Fitting a minibinder to an oxidized purine nucleoside triphosphate hydrolase

The surface this binder covers is built from strands and neighbouring loops, with aromatic side chains set among charged and polar ones. It belongs to an oxidized purine nucleoside triphosphate hydrolase from candidate phyla bacteria, and the binder is a helical protein of 63 residues. All structures and binding effects described here are computed rather than measured.

Target sequence: MRQDTLVFLLKPETEEILLAMKKRGFGEGKFNGVGGKVAPGEAIEAGAVREAHEEIGVEIEPMNLEKVAELQFSFQGKPDWSIHCHTFICRTWKGLPRESDEMAPQWFPISGIPYERMWIDDKYWLPLVLEGWKLDARFHFNPDGSEILSKSIVRIE

Starting binder sequence: MLSEEEQREIERLGPIFARADRGEEVTREEWDAMMANPIFMNLVHDALGFHEFLAFLLAYREQ

Folding the sequences together gives this model.
Amino acid sequence: MRQDTLVFLLKPETEEILLAMKKRGFGEGKFNGVGGKVAPGEAIEAGAVREAHEEIGVEIEPMNLEKVAELQFSFQGKPDWSIHCHTFICRTWKGLPRESDEMAPQWFPISGIPYERMWIDDKYWLPLVLEGWKLDARFHFNPDGSEILSKSIVRIE
Amino acid sequence: MLSEEEQREIERLGPIFARADRGEEVTREEWDAMMANPIFMNLVHDALGFHEFLAFLLAYREQ
């Protein structure tokens, strides 16, 4: 199963979360945390750190990644498309998030997260994580990804 | 390993994918050709982050 990472930067002093907008290509206009595929032989946290640096220019020490969710995504009739996403919150990093050719970072108050401009699953799990849950979540999509056919969300801490 | 026929089809489909990724016009027949090739679809899945892959699927749905 393919392994992906997802990191949300959180400013505790102002209760803001960093989301990055995809500026072009597939997913243009959608906000998300930063992340991507874990490379062959790469540790999960190393992949999370590498993607954060590539996408928004921040430097994260792996010890500052807090694992908050294990997300599994699957598609009806397409078992080879399944993905396991390791999701982290990070409250300590170096550098200022910067816009790149691909990503436009923007700070949002946690109370004003634009779920309608994010992916269809986020509204079901991200609020719980931000309330302090650690969780396992599974989302089963129809073949074109437009509909969640079933989901399960289980608090593990 | 890919056969020569499989490799030629992948090479034909790649430019179609690139046009779709840039938001350029792609015909229904061209979309169908990409979606019908399981080897190509695995390559697309490998090349894209999860949410990019989801967006690719949704773009096809709108054809």
């Amino acid at each position: 199963m393919r392994q992906d990472t997802l990191v949300f930067l959180l400013k505790p002093e102002t209760e803001e979360i960093l989301l990055a907008m995809k500026k072009r290509g597939f997913g243009e206009g959608k906000f998300n945390g930063v992340g991507g595929k874990v490379a062959p032989g790469e540790a999960i946290e190393a992949g999370a750190v590498r993607e954060a640096h590539e996408e928004i220019g921040v430097e994260i020490e792996p010890m500052n990644l807090e694992k908050v969710a294990e997300l599994q995504f699957s598609f009806q009739g397409k078992p080879d498309w399944s993905i396991h996403c390791h999701t982290f919150i990070c409250r300590t990093w170096k550098g200022l998030p910067r816009e790149s050719d691909e990503m436009a970072p923007q700070w949002f108050p946690i109370s004003g997260i634009p779920y309608e401009r994010m992916w269809i699953d986020d509204k079901y799990w991200l609020p719980l994580v931000l309330e302090g849950w650690k969780l396992d979540a599974r989302f089963h999509f129809n073949p074109d990804g437009s509909e969640i056919l079933s989901k399960s969300i289980v608090r593990i801490e | 390993m890919l056969s020569e026929e499989e490799q030629r089809e992948i090479e034909r489909l790649g430019p179609i994918f690139a046009r779709a990724d840039r938001g350029e016009e792609v015909t229904r027949e061209e979309w169908d050709a990409m979606m019908a090739n399981p080897i190509f679809m695995n390559l697309v899945h490998d090349a894209l982050g999860f949410h990019e892959f989801l967006a690719f699927l949704l773009a096809y749905r709108e054809q």

At the start, the binder's helix 1 rests against target Phe26, helix 3 meets target Arg2 and Trp81, and helix 4 supplies most of the remaining interface. Each step makes one or more swaps in the template, meaning the best binder so far, and is judged against it.

Problem: What happens to binding if we go with Ala20 to Tyr and Phe50 to Met?

Solution: Predicted binding gets much weaker, so the template stands. In helix 1, Tyr20 touches target Phe26 as alanine does. In helix 4, Met50 keeps the backbone hydrogen bond to target Asp4 and the contacts with target Phe73 and Ile83, but trades Phe75 for Cys85. Binder Asp21 loses its hydrogen bond to the backbone of target Phe26. The bulky tyrosine may disturb its neighbour, though either swap could be responsible.

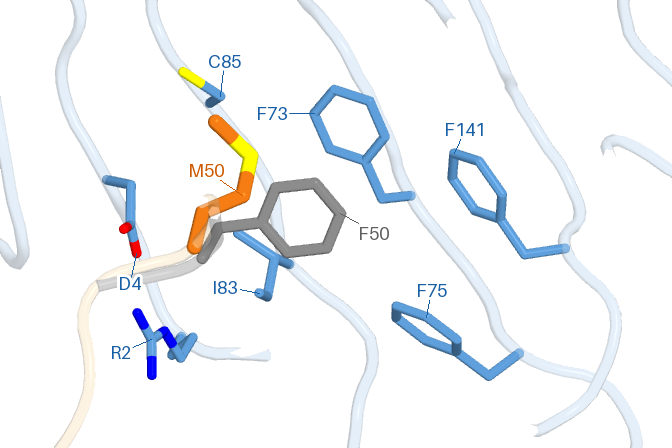
Phe50 to Met near target Asp4, Phe73, Phe75, Ile83 and Cys85, with the old side chain gray, the new one orange and target residues blue. These views use one predicted model apiece and draw its polar contacts as dashes; the text follows the consensus of the predictions, so the two can differ.

Problem: Is the variant with Phe50 to Tyr and Phe56 to Leu expected to keep, gain or lose binding?

Solution: It is likely to lose binding, and is set aside. Leu56 in helix 4 still reaches target Phe26. Tyr50 stays against target Phe73 and Ile83 but gives up Phe75 and the backbone bond to Asp4. Its added hydroxyl may fit poorly here, although the leucine could share the blame.

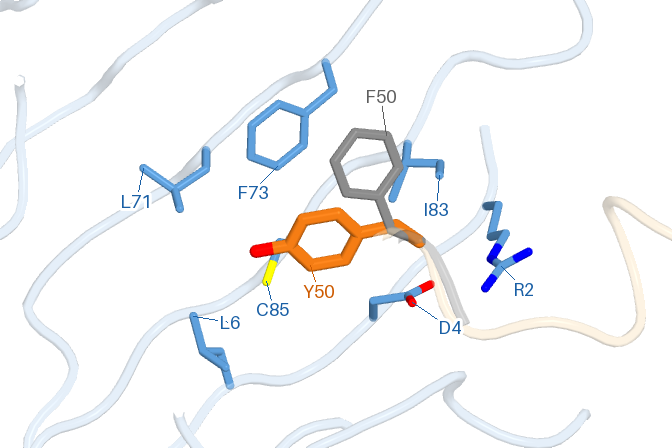
Phe50 to Tyr among target Asp4, Phe73, Ile83 and Cys85.

Problem: How would binding shift if the binder took on Leu48 to Lys, Phe50 to Gln and Leu54 to Met?

Solution: It is predicted to weaken, so none is kept. Lys48, in the loop before helix 4, preserves the backbone bond to target Arg2. Met54 retains leucine's contacts and adds target Phe141. Gln50, like tyrosine, loses target Phe75 and the backbone bond to Asp4, which suggests that this bond is sensitive to the side chain at position 50.

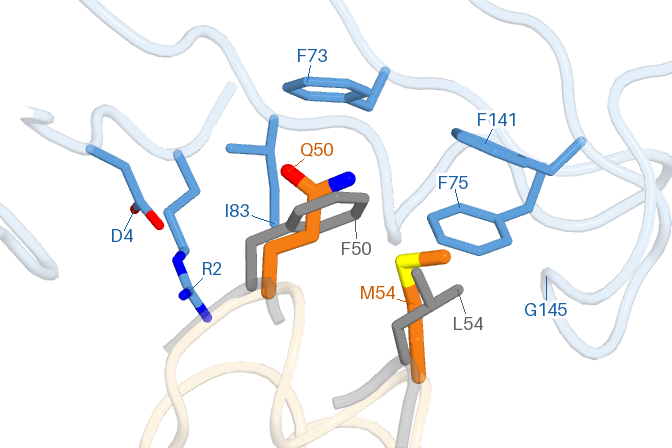
Phe50 to Gln and Leu54 to Met beside target Asp4, Phe73, Phe75 and Phe141.

Problem: Quick check on Leu57 to Phe: gain, loss, or wash?

Solution: A large predicted loss, and leucine stays. In helix 4, Leu57 lies against target Phe75, Trp81 and Asp144. The ring keeps the latter two, while binder Leu58 parts from target Ser146. These modest changes do not explain so large a drop, but a rigid ring may be awkward here.

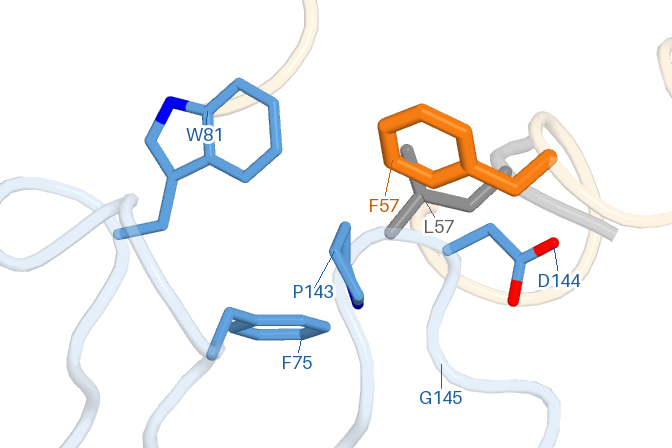
Leu57 to Phe beside target Phe75, Trp81 and Asp144.

Problem: How would you rate Asp21 to Ile with His51 to Leu?

Solution: Harmful to predicted binding, and neither is kept. Ile21 still touches target Phe26 but cannot hydrogen bond to its backbone. Leu51 in helix 4 sits against target Asn32 and Trp119, without histidine's hydrogen bond to Asn32. Binder Phe17 and Ala20 also leave target Phe26. Greasy contact seems a poor substitute for this pair of polar side chains.

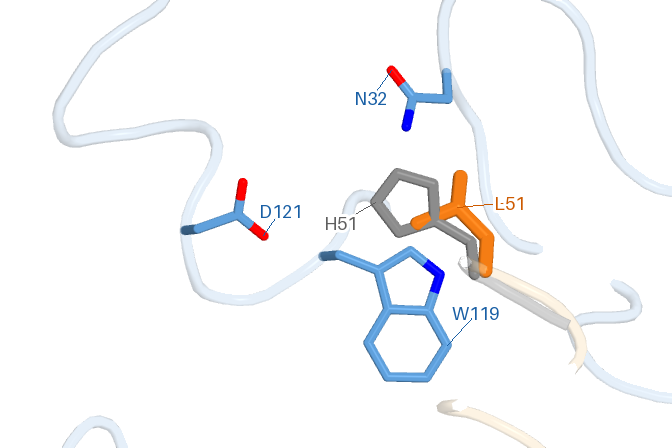
His51 to Leu with target Asn32, Trp119 and Asp121.

Problem: After Ala55 to Arg, does the binder hold the target more or less avidly?

Solution: Less avidly, by prediction, so the template is unchanged. Ala55 in helix 4 tucks against target Phe26 and Trp119. Arginine keeps both but brings its positive charge close to target Lys30. Binder Leu54 loses target Trp119, and binder His51 moves its hydrogen bond from target Asn32 to Asp121. Repulsion and crowding are plausible causes.

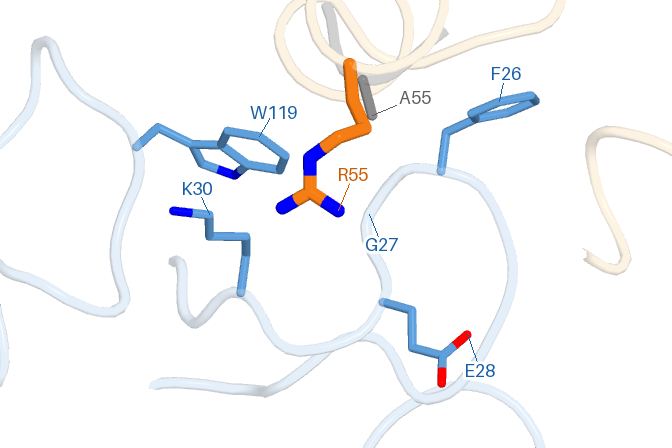
Ala55 to Arg near target Phe26, Lys30 and Trp119.

Problem: What happens to binding with Glu52 to Ile, Phe53 to Val and Leu57 to Lys?

Solution: Predicted binding is roughly unchanged, and the template stays. Along helix 4, Ile52 forfeits the salt bridge to target Lys22, and Val53 no longer reaches target Phe75 or Trp81. Lys57 leaves those rings too, but hydrogen bonds to the backbone of target Pro143. That bond and others, such as a new one from binder Asn42 to target Trp81, may offset the losses.

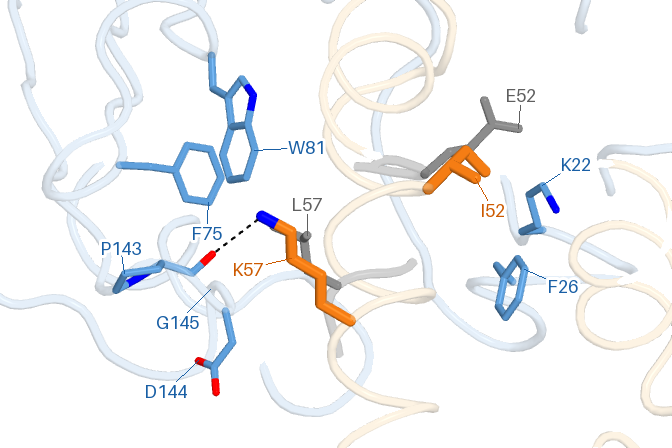
Leu57 to Lys and Glu52 to Ile with target Lys22, Phe26, Pro143 and Asp144.

Problem: Should we expect Met41 to Phe with Phe53 to Met to keep, gain or lose binding?

Solution: Expect a heavy loss, so both are dropped. In the template, Met41 of helix 3 touches target Trp81, and Phe53 touches target Phe75 and Trp81. The variant cannot be placed reliably on the target, so disrupted packing around that tryptophan is only a guess.

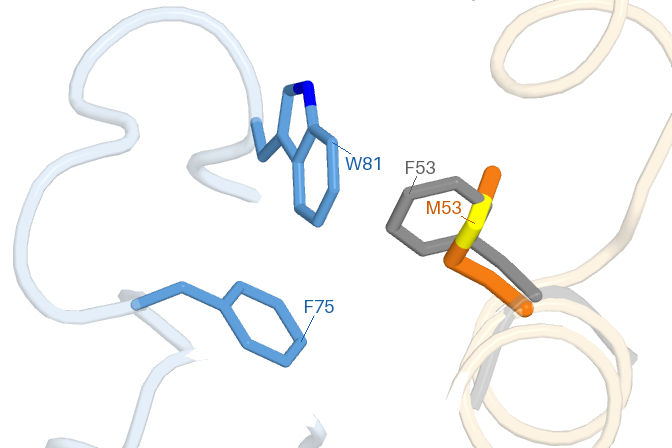
Phe53 to Met beside target Phe75 and Trp81.

Problem: How would binding shift with Glu52 to Ile and Phe53 to Asn?

Solution: It is predicted to weaken sharply, and the template stands. No dependable binding arrangement emerges. Ile52 also appears in the earlier neutral step, so removing the salt bridge to target Lys22 seems an incomplete explanation. Polar asparagine may suit target Phe75 and Trp81 badly, or the earlier Lys57 may supply compensation that is missing here.

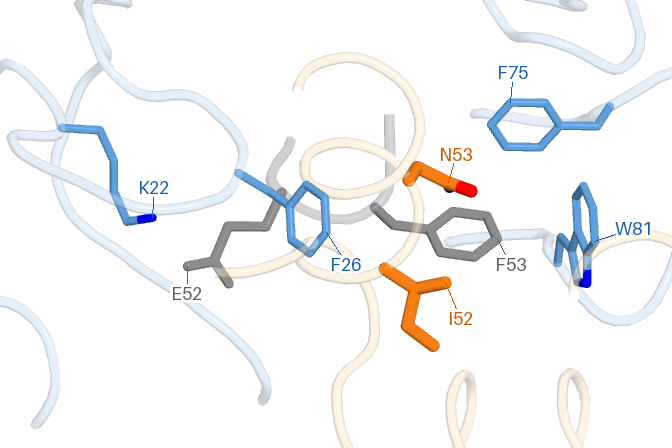
Glu52 to Ile and Phe53 to Asn, laid onto the template's pose, near target Lys22, Phe26, Phe75 and Trp81.

Problem: Quick check on His45 to Phe: gain, loss, or wash?

Solution: A predicted gain, and this becomes the template. In helix 3, Phe45 keeps histidine's backbone bond to target Arg2 and its contacts with target Arg2, Trp81 and Ile83, giving up a hydrogen bond to the Trp81 backbone. Binder Asn42 now bonds to target Trp81, and binder Phe50 reaches target Phe141. This largely nonpolar patch appears to prefer a nonpolar ring.

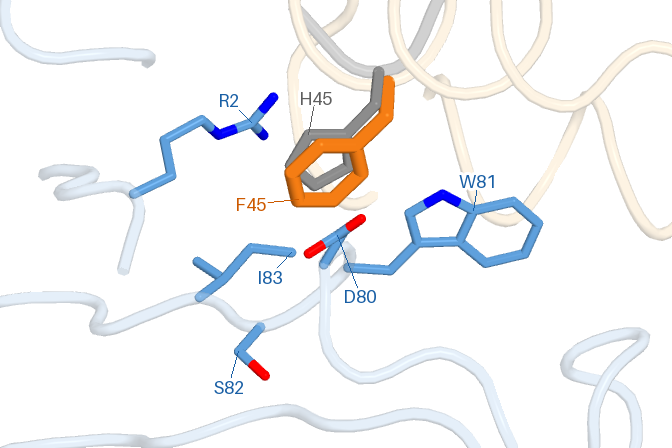
His45 to Phe against target Arg2, Trp81 and Ile83.

Problem: How would you rate Leu48 to Gln with Gly49 to Glu?

Solution: Very harmful to predicted binding, so the loop stays as it is. In the template, the Leu48 backbone bonds to target Arg2, which Gly49 only grazes. The variant has no trustworthy placement from which to read contacts. The loop may need glycine's small size or backbone freedom, but neither swap is tested alone.

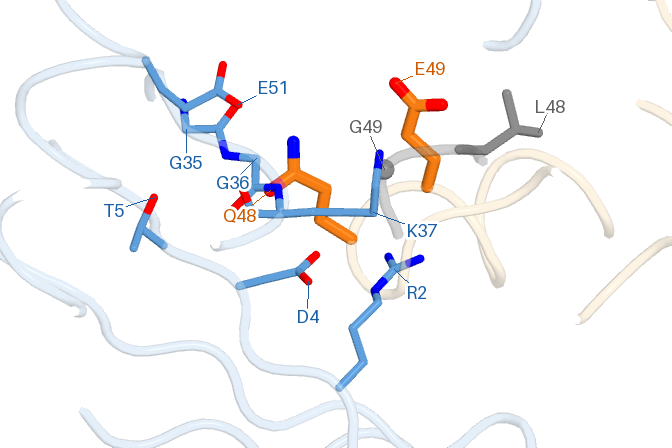
Leu48 to Gln and Gly49 to Glu, laid onto the template's pose, near target Arg2, Asp4 and Lys37.

Problem: After Ala55 to Gly and Leu57 to Met, is binding more or less avid?

Solution: More avid, by prediction, and both swaps enter the template. Gly55 only brushes target Phe26, Gly27 and Trp119, with lighter contact than alanine makes. Met57 keeps target Trp81 and Asp144 but loses Phe75. Binder Leu48 gains target Phe26 and binder His51 gains target Leu6, although binder Asp21 loses its hydrogen bond. A smaller residue and a more flexible one may together let helix 4 settle better. Since Phe57 also loses target Phe75, that contact alone cannot account for the opposite outcomes.

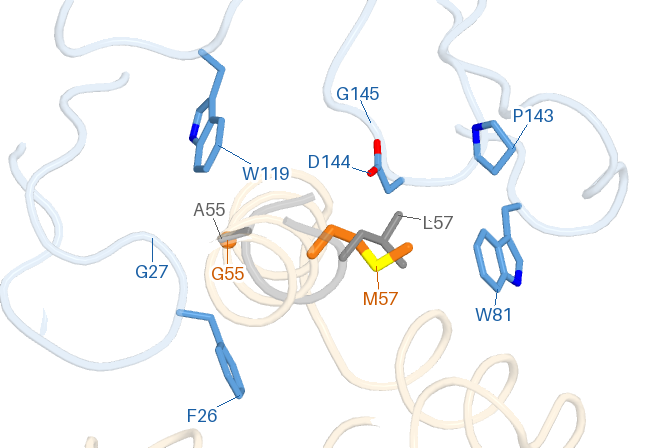
Leu57 to Met and Ala55 to Gly with target Phe26, Trp81, Trp119 and Asp144.

Problem: What happens to binding if we go with Phe17 to Met and Met41 to Leu?

Solution: Very little, according to the prediction, and the template stays. Met17 in helix 1 takes over the contact with target Phe26, and Leu41 the one with target Trp81. Both positions seem to tolerate these hydrophobic replacements, at least together.

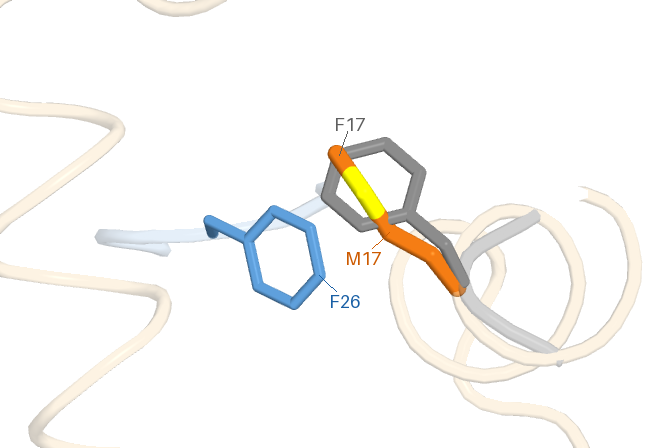
Phe17 to Met beside target Phe26.

Problem: Is the variant with Ala18 to Asp, Asp21 to Asn and Phe50 to His expected to keep, gain or lose binding?

Solution: It is expected to gain, and all three are carried forward. Position 18 makes no lasting target contact before or after. Asn21 restores the hydrogen bond to the backbone of target Phe26. His50 keeps the backbone bond to target Asp4 and adds a side-chain bond to it. It remains against target Phe73 and Ile83 and gains Cys85 while losing Phe75 and Phe141. A compact ring that can hydrogen bond plausibly suits this partly acidic, partly greasy spot, though the credit cannot be divided among the swaps.

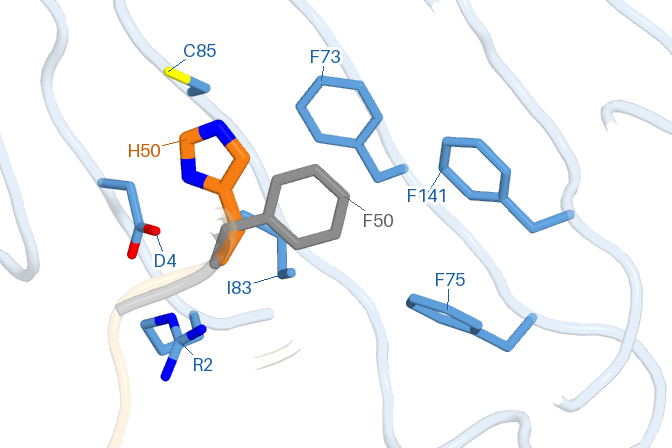
Phe50 to His among target Asp4, Phe73, Ile83 and Cys85.

Problem: How would binding shift if the binder took on Leu54 to Val?

Solution: It is predicted to weaken greatly, so leucine remains. Val54 still meets target Phe75 and Trp119, and adds Gly145. Elsewhere, binder Ala47 loses its backbone bond to target Lys37, binder His51 leaves target Leu6, and binder Leu58 leaves target Trp119. Valine is shorter and less favorable in a helix, so it may alter how helix 4 sits.

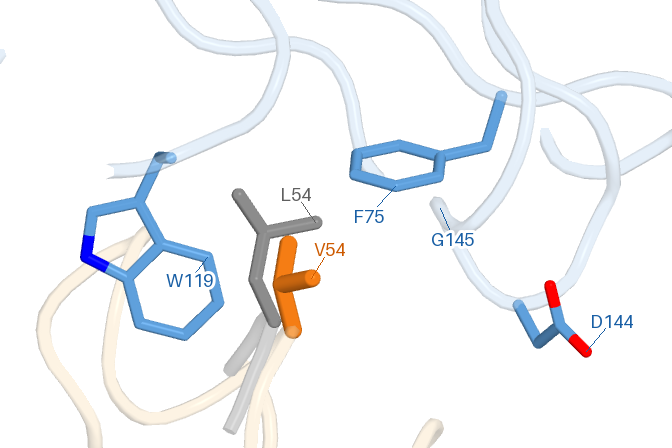
Leu54 to Val with target Phe75, Trp119 and Gly145.

Problem: Quick check on Leu54 to His, Gly55 to Ala and Met57 to Lys: gain, loss, or wash?

Solution: A large predicted loss, and none is kept. His54 holds target Trp119, trades Phe75 for Phe141 and bonds to the Gly145 backbone. Ala55 presses on target Phe26 and Trp119, while Lys57 adds target Phe75 and a bond to the Pro143 backbone. Binder Ala47, Leu48 and His51 lose their links to target Lys37, Phe26 and Leu6, respectively. Given the valine result, replacing Leu54 is a reasonable suspect, though it is not isolated here.

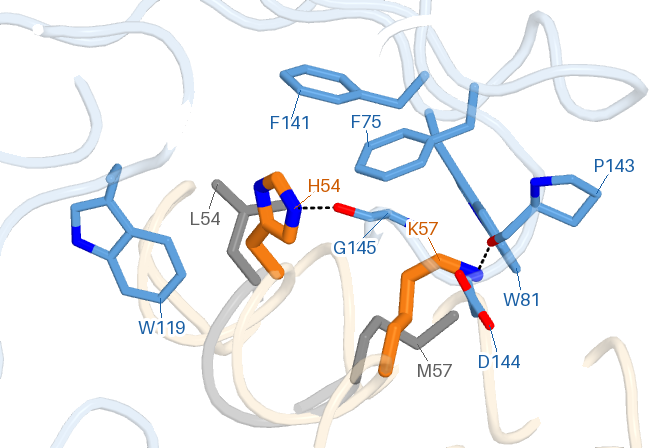
Leu54 to His and Met57 to Lys near target Phe75, Trp81, Trp119, Pro143 and Gly145.

The best design combines His45 to Phe, Ala55 to Gly, Leu57 to Met, Ala18 to Asp, Asp21 to Asn and Phe50 to His. Its predicted binding is far better than the starting binder's, and its interface is modelled with confidence.

Final binder sequence: MLSEEEQREIERLGPIFDRANRGEEVTREEWDAMMANPIFMNLVFDALGHHEFLGFMLAYREQ

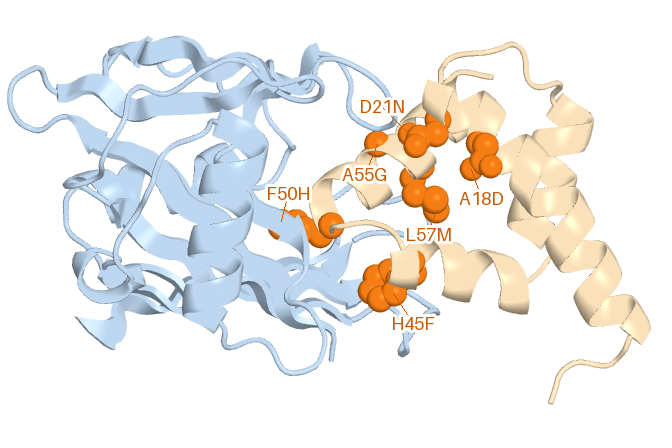
The final complex, with the target pale blue, the binder pale orange and side chains that differ from the start as orange spheres.

The predictions favor a binder that covers the target's aromatic residues with well-fitted nonpolar side chains. The clearest evidence is for Phe45 against target Trp81 and Ile83, and Leu54 against target Phe75 and Trp119. Binder Met41 and Phe53 add cover for target Trp81, while binder Phe17 and Phe56 meet target Phe26. Combined swaps support hydrogen-bonding side chains where the target offers a partner: His50 for target Asp4, His51 for target Asn32, and Asn21 for the backbone of target Phe26. They also favor a tiny residue at binder position 55 paired with a flexible one at 57. Binder Glu52 and Arg61 form salt bridges with target Lys22 and Asp144, though neither is shown to be essential.

The predictions disfavor arginine at binder position 55 beside target Lys30, phenylalanine at 57 and valine at 54. With less certainty about the individual swaps, they also argue against methionine, tyrosine or glutamine at 50, methionine or asparagine at 53, and replacing the binder's Leu48 and Gly49 together with long polar side chains.